# Minibinder substitutions against a bacterial gamma-glutamylcyclotransferase

Target sequence: MEDLNKKKDIVGNIVNNLDNSGLSEVEKAFIQIYKPENYLIVYGTLAPGASNHSVVKHIQGKWEEGVVRGKLEKLGWGAEMGFYGFKHTTREEQEIIKAYVLCSDELVNNWYNLDAFEGNEYRRILARYELDNGETGVGYIYAVNEEKL

Starting binder: SKKEEKKRKEMIKLMNRIIIKVEELLEEIEESEEFSEEEKKEFAANAATLIKALRKLIKKAKKGEKNLRVSLSELYFVIDMLEN

Computed backbone of the complex, before any changes:
């Protein structure tokens, strides 16, 4: 019931945002519902306790534990260790990936710096998350940049 | 390029998958006793609108048009939201 009603509302909101060429701005459709600009999903070195957590440590907010569903692809070629990047998949190919979600009103002032830190090997995209307490939502995740080569 | 062709074909596959899922939702909503007749009518209109938009995008993609204004990752995300 709640699941079916949620999917009904998603379809309706996508339609309400088809103002210029079909699905041309899916992100706009979901920003109005989920406020993903306030939710950062991390699965790698930015996570609490991880090697680059200091990059986000100054951002005031609440960290929650959860998962995202998709897959991790090895990035990079050559001499260095592969870094991994998130990639959306179909439900049949989804793996459960441990993730951390930062909920913060200060993220809006930090996305530029996070984009610069992650570089163009990653692209900030929307993703669905599931928290350990059972809550779900939508936030931004740094995923493999498929437009790179 | 071959990479662009593979991406284009995958986008068409995903758009067709979204159409199928929206058609399935329409059946589920029409059969549900938990929605009013007004809600069912509204969803049918929304489903028809979205399917029409997707078919238009599929047609453009099959013609090789490059600026579809939707990305592969966005299509995967929509599928994730509708199937989960």

Every structure and outcome here is a computed prediction, not a laboratory measurement.

## Trial 1: L82P

In the starting binder, the first template, L82 in helix 3 touched target I10 and made a backbone hydrogen bond to target K7. A quick pass on L82P predicted far weaker binding. The variant could not be placed reliably, perhaps because proline distorted the helix end and lacked leucine's reach.

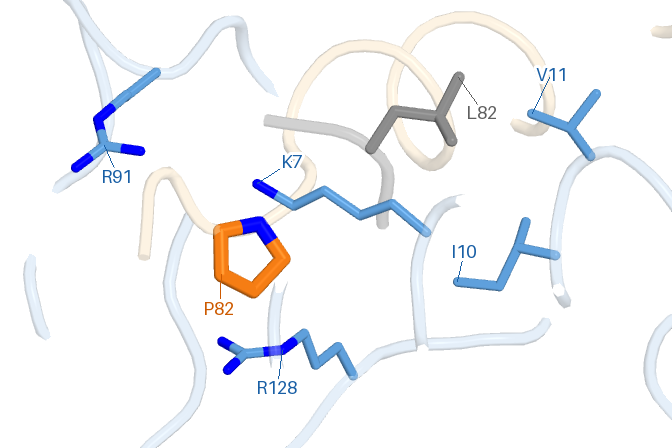
L82P overlaid on the earlier pose, with the old side chain gray, the new one orange, and target K7, I10, V11, R91 and R128 blue. Each close-up shows one of several predicted models, with close polar atoms joined by dashes; the text follows the consensus of the predictions, so the two can differ.

## Trial 2: F43M

F43 in helix 2 lay against target K8 and V11. According to the model, F43M likely enhanced binding, and it became the template. Methionine kept both partners, and binder A53 reached target L18. A flexible chain may have seated the helix better than a rigid ring.

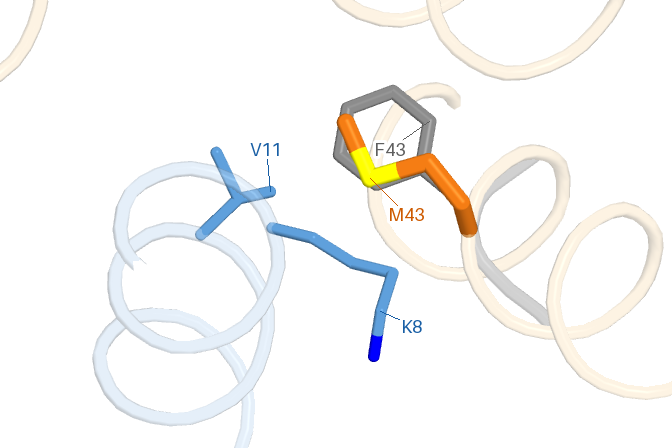
F43M beside target K8 and V11.

## Trial 3: L57K

L57 in helix 2 covered target G22 and L23. For the L57K variant, predicted binding strength shrank sharply. Lysine found no stable partner, suggesting that this nonpolar patch was a poor place for a charge.

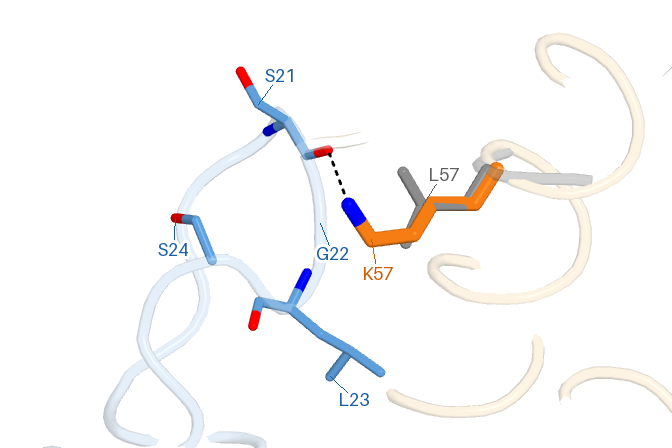
L57K near target S21, G22, L23 and S24.

## Trial 4: S73D+E74N

In helix 3, S73 grazed target H88 and I125, while E74 touched target V26 and sat near the like-charged E27. On a quick pass, S73D+E74N seemed to help predicted binding, and the pair entered the template. D73 formed a salt bridge with target R123 and rested on I125, while neutral N74 only brushed target E27. Added attraction, relieved repulsion or both could have been responsible.

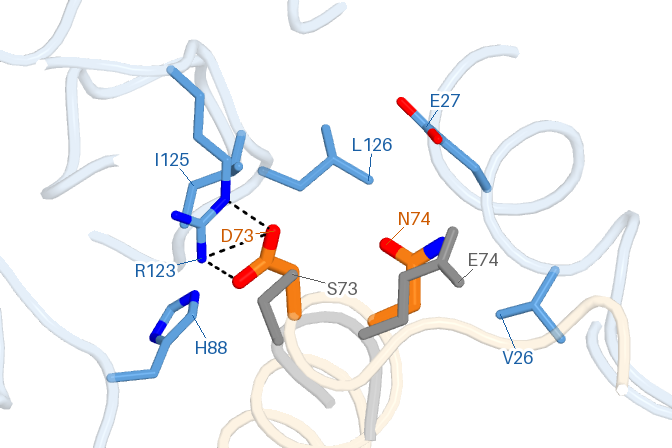
S73D+E74N near target V26, E27, H88, R123 and I125.

## Trial 5: R69P+M81F

Binder R69, in a loop, made a salt bridge with target D19 and hydrogen bonds to S21 and S24. M81 in helix 3 nestled among target I10, F30, Y34, R128 and V138. The model suggested that R69P+M81F had little effect on binding, and the template stayed. P69 lost the salt bridge but formed backbone hydrogen bonds with target L23 and S24, while F81 traded target R128 for K7. Opposing effects may have cancelled.

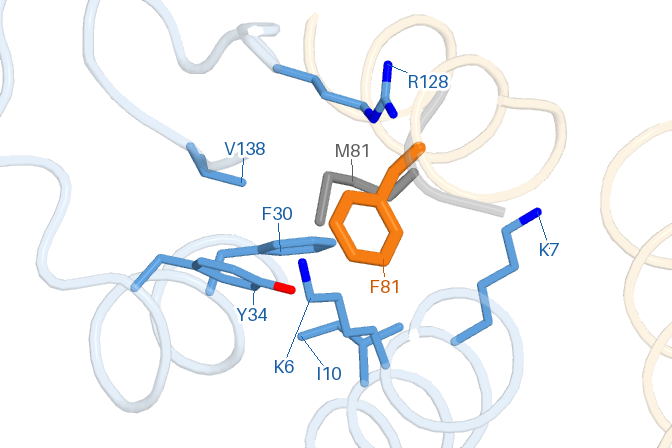
M81F among target K7, I10, F30, Y34, R128 and V138.

## Trial 6: D80Y

D80 in helix 3 hydrogen-bonded to target Q94 and touched R128. For the D80Y variant, computed binding strength fell. Tyrosine touched target R69, Q94 and R128 and hydrogen-bonded to E130, but binder D80's and N84's hydrogen bonds to Q94 were gone. A small acid may have suited this arginine-rich surface better.

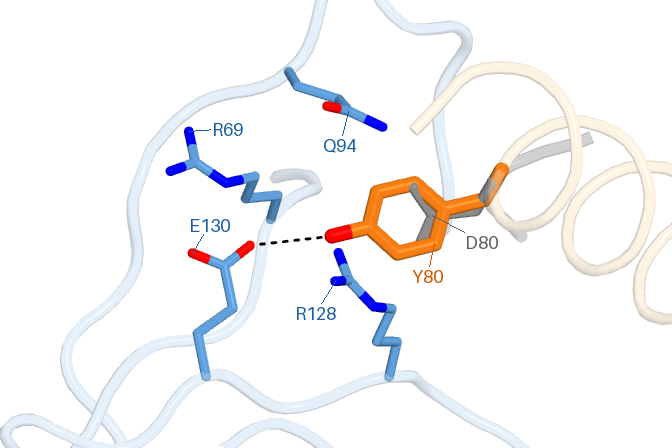
D80Y beside target R69, Q94, R128 and E130.

## Trial 7: M43V+L50I

In helix 2, M43 contacted target K8 and V11, and L50 contacted target I14. A first look at M43V+L50I predicted weaker binding. I50 kept target I14, but V43 no longer reached V11. Lost reach or the lower helix propensity of beta-branched residues might explain this, though neither substitution was tested alone.

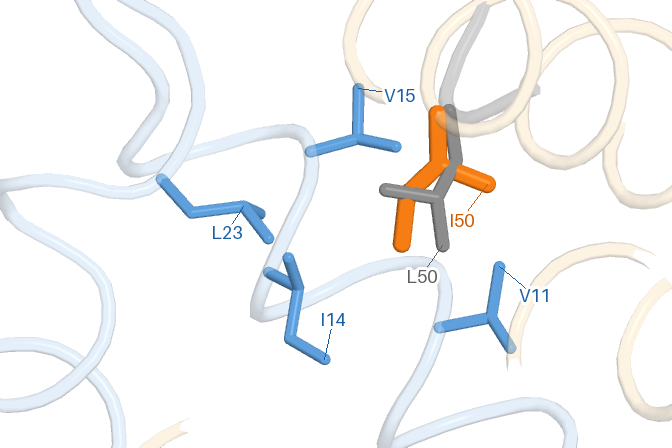
L50I near target V11, I14, V15 and L23.

## Trial 8: R69G

Binder R69 still held its polar links to target D19, S21 and S24. From what the model said, R69G likely strengthened binding, and it joined the template. Glycine only skimmed target L23 and S24, while binder A53 regained target L18 and binder N84 met target R128. The local contacts did not explain the gain; a freer loop may have let the helices settle.

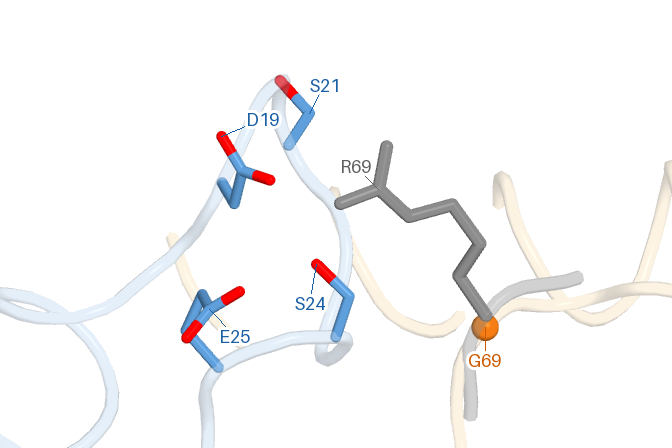
R69G near target D19, S21, S24 and E25.

## Trial 9: F35M

F35, in the loop after helix 1, lay against target L4, N5 and K8. For the F35M variant, predicted binding strength persisted, leaving the template unchanged. Methionine kept the same partners, so an aromatic ring seemed unnecessary.

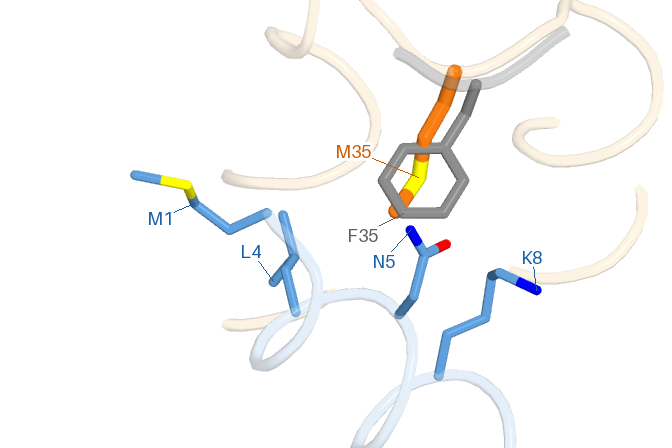
F35M near target M1, L4, N5 and K8.

## Trial 10: R17W+L82K

R17 in helix 1 touched target T90 and formed a salt bridge with E92, while binder L82 met target K7 and I10. In a quick prediction, R17W+L82K seemed to hurt binding badly. No dependable binding arrangement emerged. Removing the salt bridge or placing a positive charge beside target K7 and I10 could each have contributed.

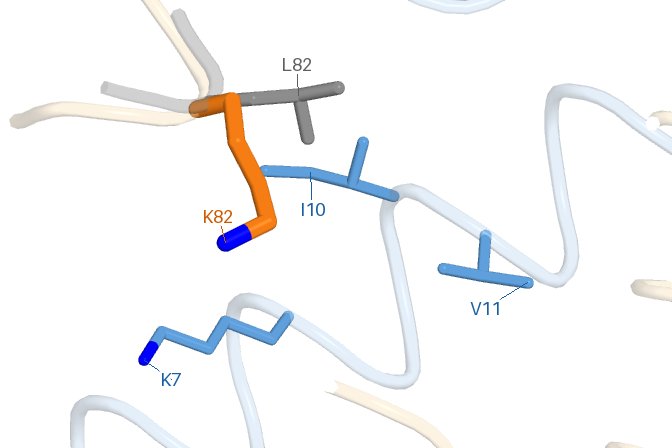
L82K near target K7, I10 and V11.

## Trial 11: Y76F

Y76 in helix 3 rested on target H88, T89 and T90. By the model's account, Y76F likely left binding about the same, and it was not kept. Phenylalanine covered the same loop, suggesting that the hydroxyl added little.

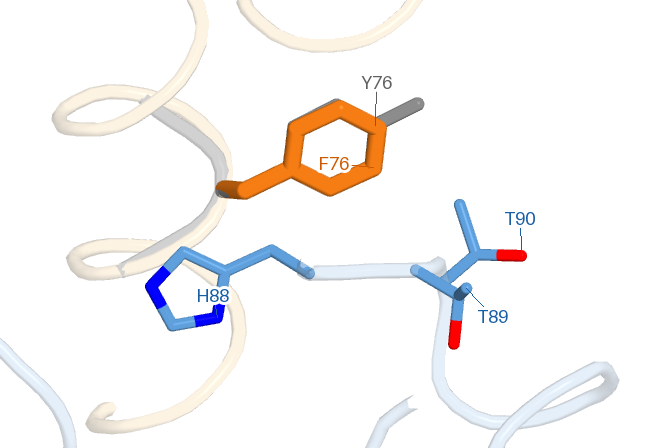
Y76F against target H88, T89 and T90.

## Trial 12: F77V

F77 in helix 3 sat among target F30, L126, A127 and V138. For the F77V variant, expected binding strength dropped steeply. Valine retained target F30 and L126 but lost A127 and V138, probably leaving a hydrophobic pocket underfilled.

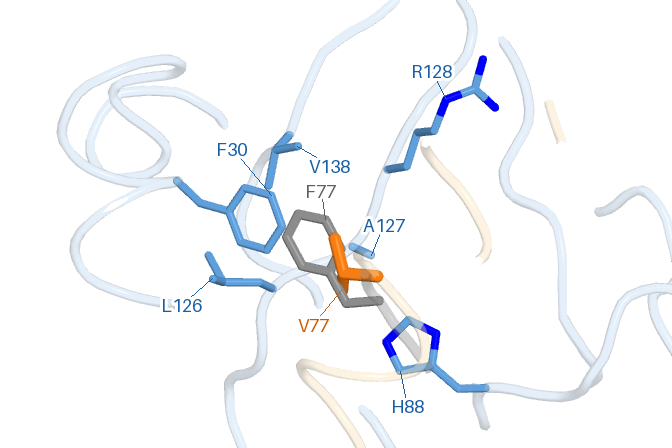
F77V near target F30, L126, A127 and V138.

## Trial 13: L50N

L50 in helix 2 leaned on target I14. A quick pass on L50N predicted much weaker binding. Asparagine touched target V15 instead, and binder E28, I29 and M43 lost contacts along the same target helix. A polar amide likely fitted this greasy surface poorly.

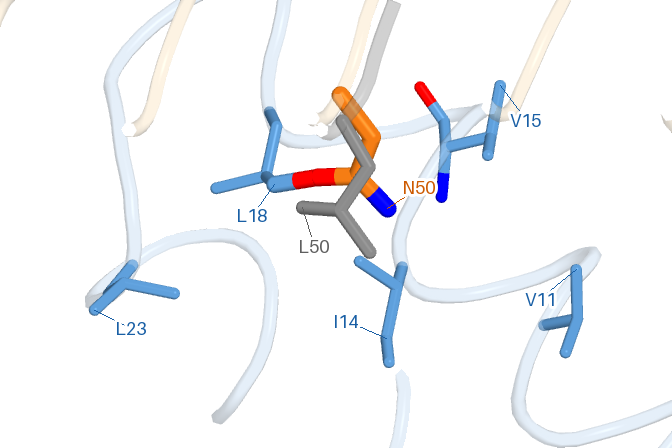
L50N near target V11, I14, V15, L18 and L23.

## Trial 14: K3Y+N84W

K3 in helix 1 grazed target E146 and L149. N84, the binder's last residue, hydrogen-bonded to target Q94 and touched R128. The model indicated that K3Y+N84W likely made little difference to binding, so the template stood. Y3 remained peripheral, and W84 added target R69 and R91. Extra contact at an exposed end apparently counted for little.

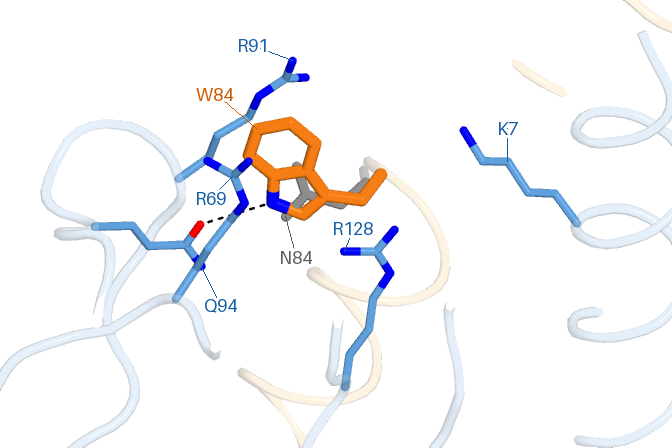
N84W near target K7, R69, R91, Q94 and R128.

## Trial 15: D73E

Binder D73 paired with target R123 and touched I125. For the D73E variant, modelled binding strength held steady, and aspartate stayed. Glutamate preserved both interactions, suggesting that either acid's length would serve.

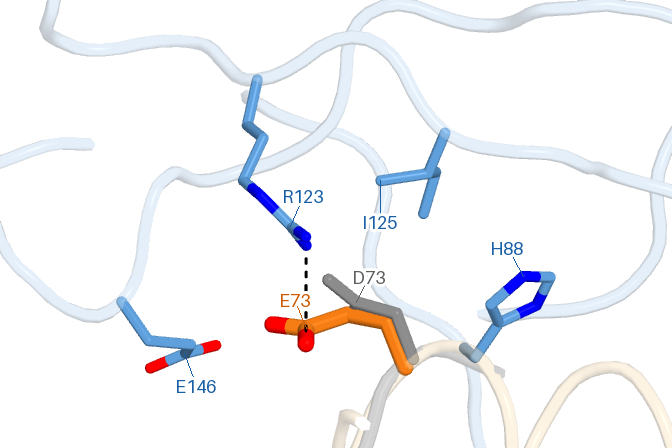
D73E near target H88, R123, I125 and E146.

## Trial 16: L75I

L75 in helix 3 made only glancing contact with target L23. At first pass, L75I seemed binding-neutral in the prediction and was set aside. Isoleucine was equally marginal, so little was likely at stake.

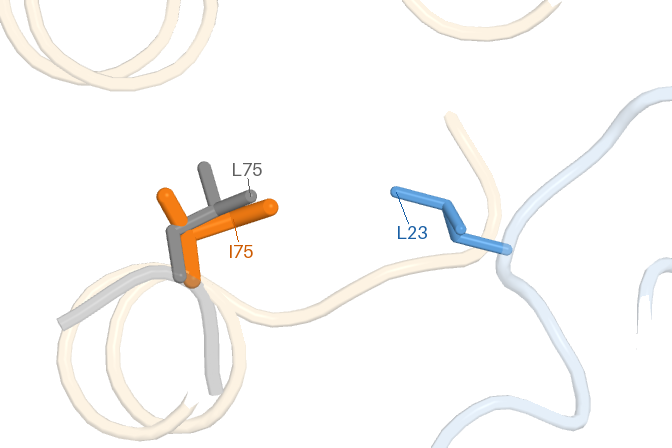
L75I near target L23.

## Trial 17: L82V

Binder L82 still touched target I10 and hydrogen-bonded through its backbone to K7. From what the model said, L82V likely diminished binding greatly. Valine kept the hydrogen bond but lost target I10, and binder N74 and V78 also lost contacts. Leucine's nonpolar reach seemed important, consistent with the proline- and lysine-containing variants.

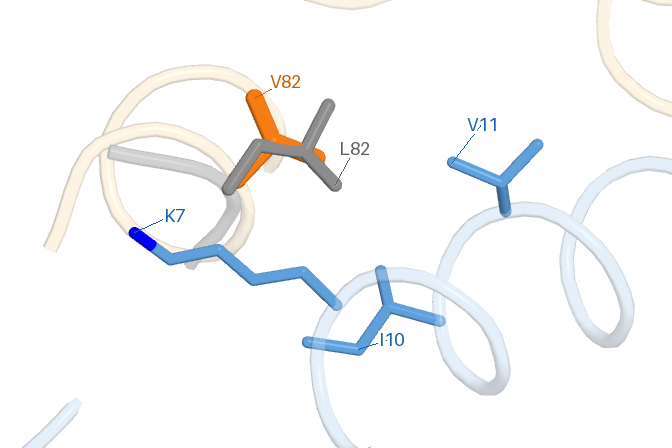
L82V near target K7, I10 and V11.

## Trial 18: I29V

I29 in helix 1 contacted target L4 and K8. For the I29V variant, predicted binding strength was essentially unchanged, and isoleucine remained. Valine reached both partners, so the extra carbon appeared dispensable.

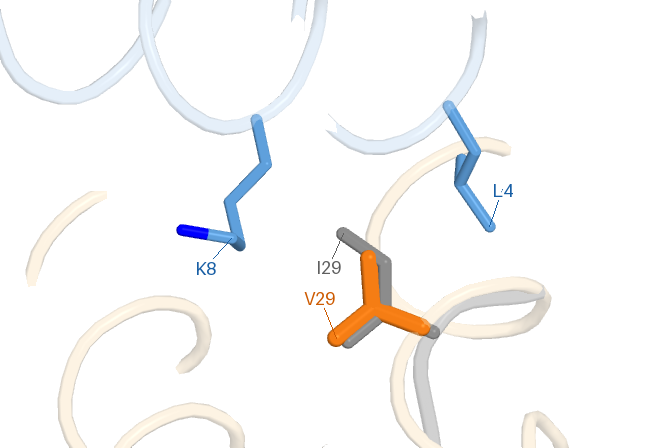
I29V beside target L4 and K8.

## Trial 19: E28I+A53V

E28 in helix 1 touched target L4, and A53 in helix 2 touched target L18. A quick pass predicted E28I+A53V to be roughly binding-neutral, and it was not adopted. I28 kept target L4, V53 added target G22, and binder K21 formed a salt bridge with target E2. These gains brought no evident net benefit.

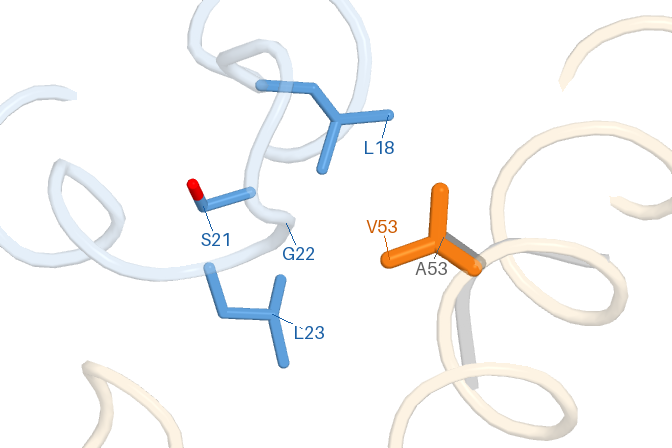
A53V near target L18, S21, G22 and L23.

## The final template

The best design came from trial 8 and carried F43M+R69G+S73D+E74N. Its interface was modelled with confidence, and its predicted binding was far better than the starting binder's.

Final binder: SKKEEKKRKEMIKLMNRIIIKVEELLEEIEESEEFSEEEKKEMAANAATLIKALRKLIKKAKKGEKNLGVSLDNLYFVIDMLEN

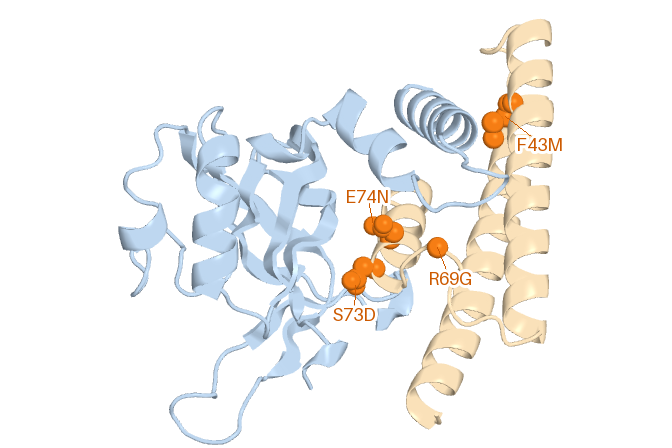
The final complex, with the target pale blue, the binder pale orange and side chains differing from the start as orange spheres.

## What the target wants

The predictions favored a well-filled hydrophobic interface: a large ring at binder 77 against target F30, L126, A127 and V138, and leucines at binder 50, 57 and 82 against target I14, L23 and I10, respectively. Methionine was preferred at binder 43, beside target K8 and V11. Binder M81 also contacted the hydrophobic patch around target F30.

Around this core, they favored an acid at binder 73 facing target R123 together with neutral asparagine at 74 near target E27, aspartate at binder 80 near target Q94 and R128, and glycine in the binder loop at 69. Binder positions 29, 35, 75 and 76 tolerated conservative substitutions.

The changes to avoid were shrinking binder 77 or 82, putting proline at 82, introducing polarity or charge at 50 or 57, and placing a bulky ring at 80. Additional contacts alone did not reliably improve predicted binding.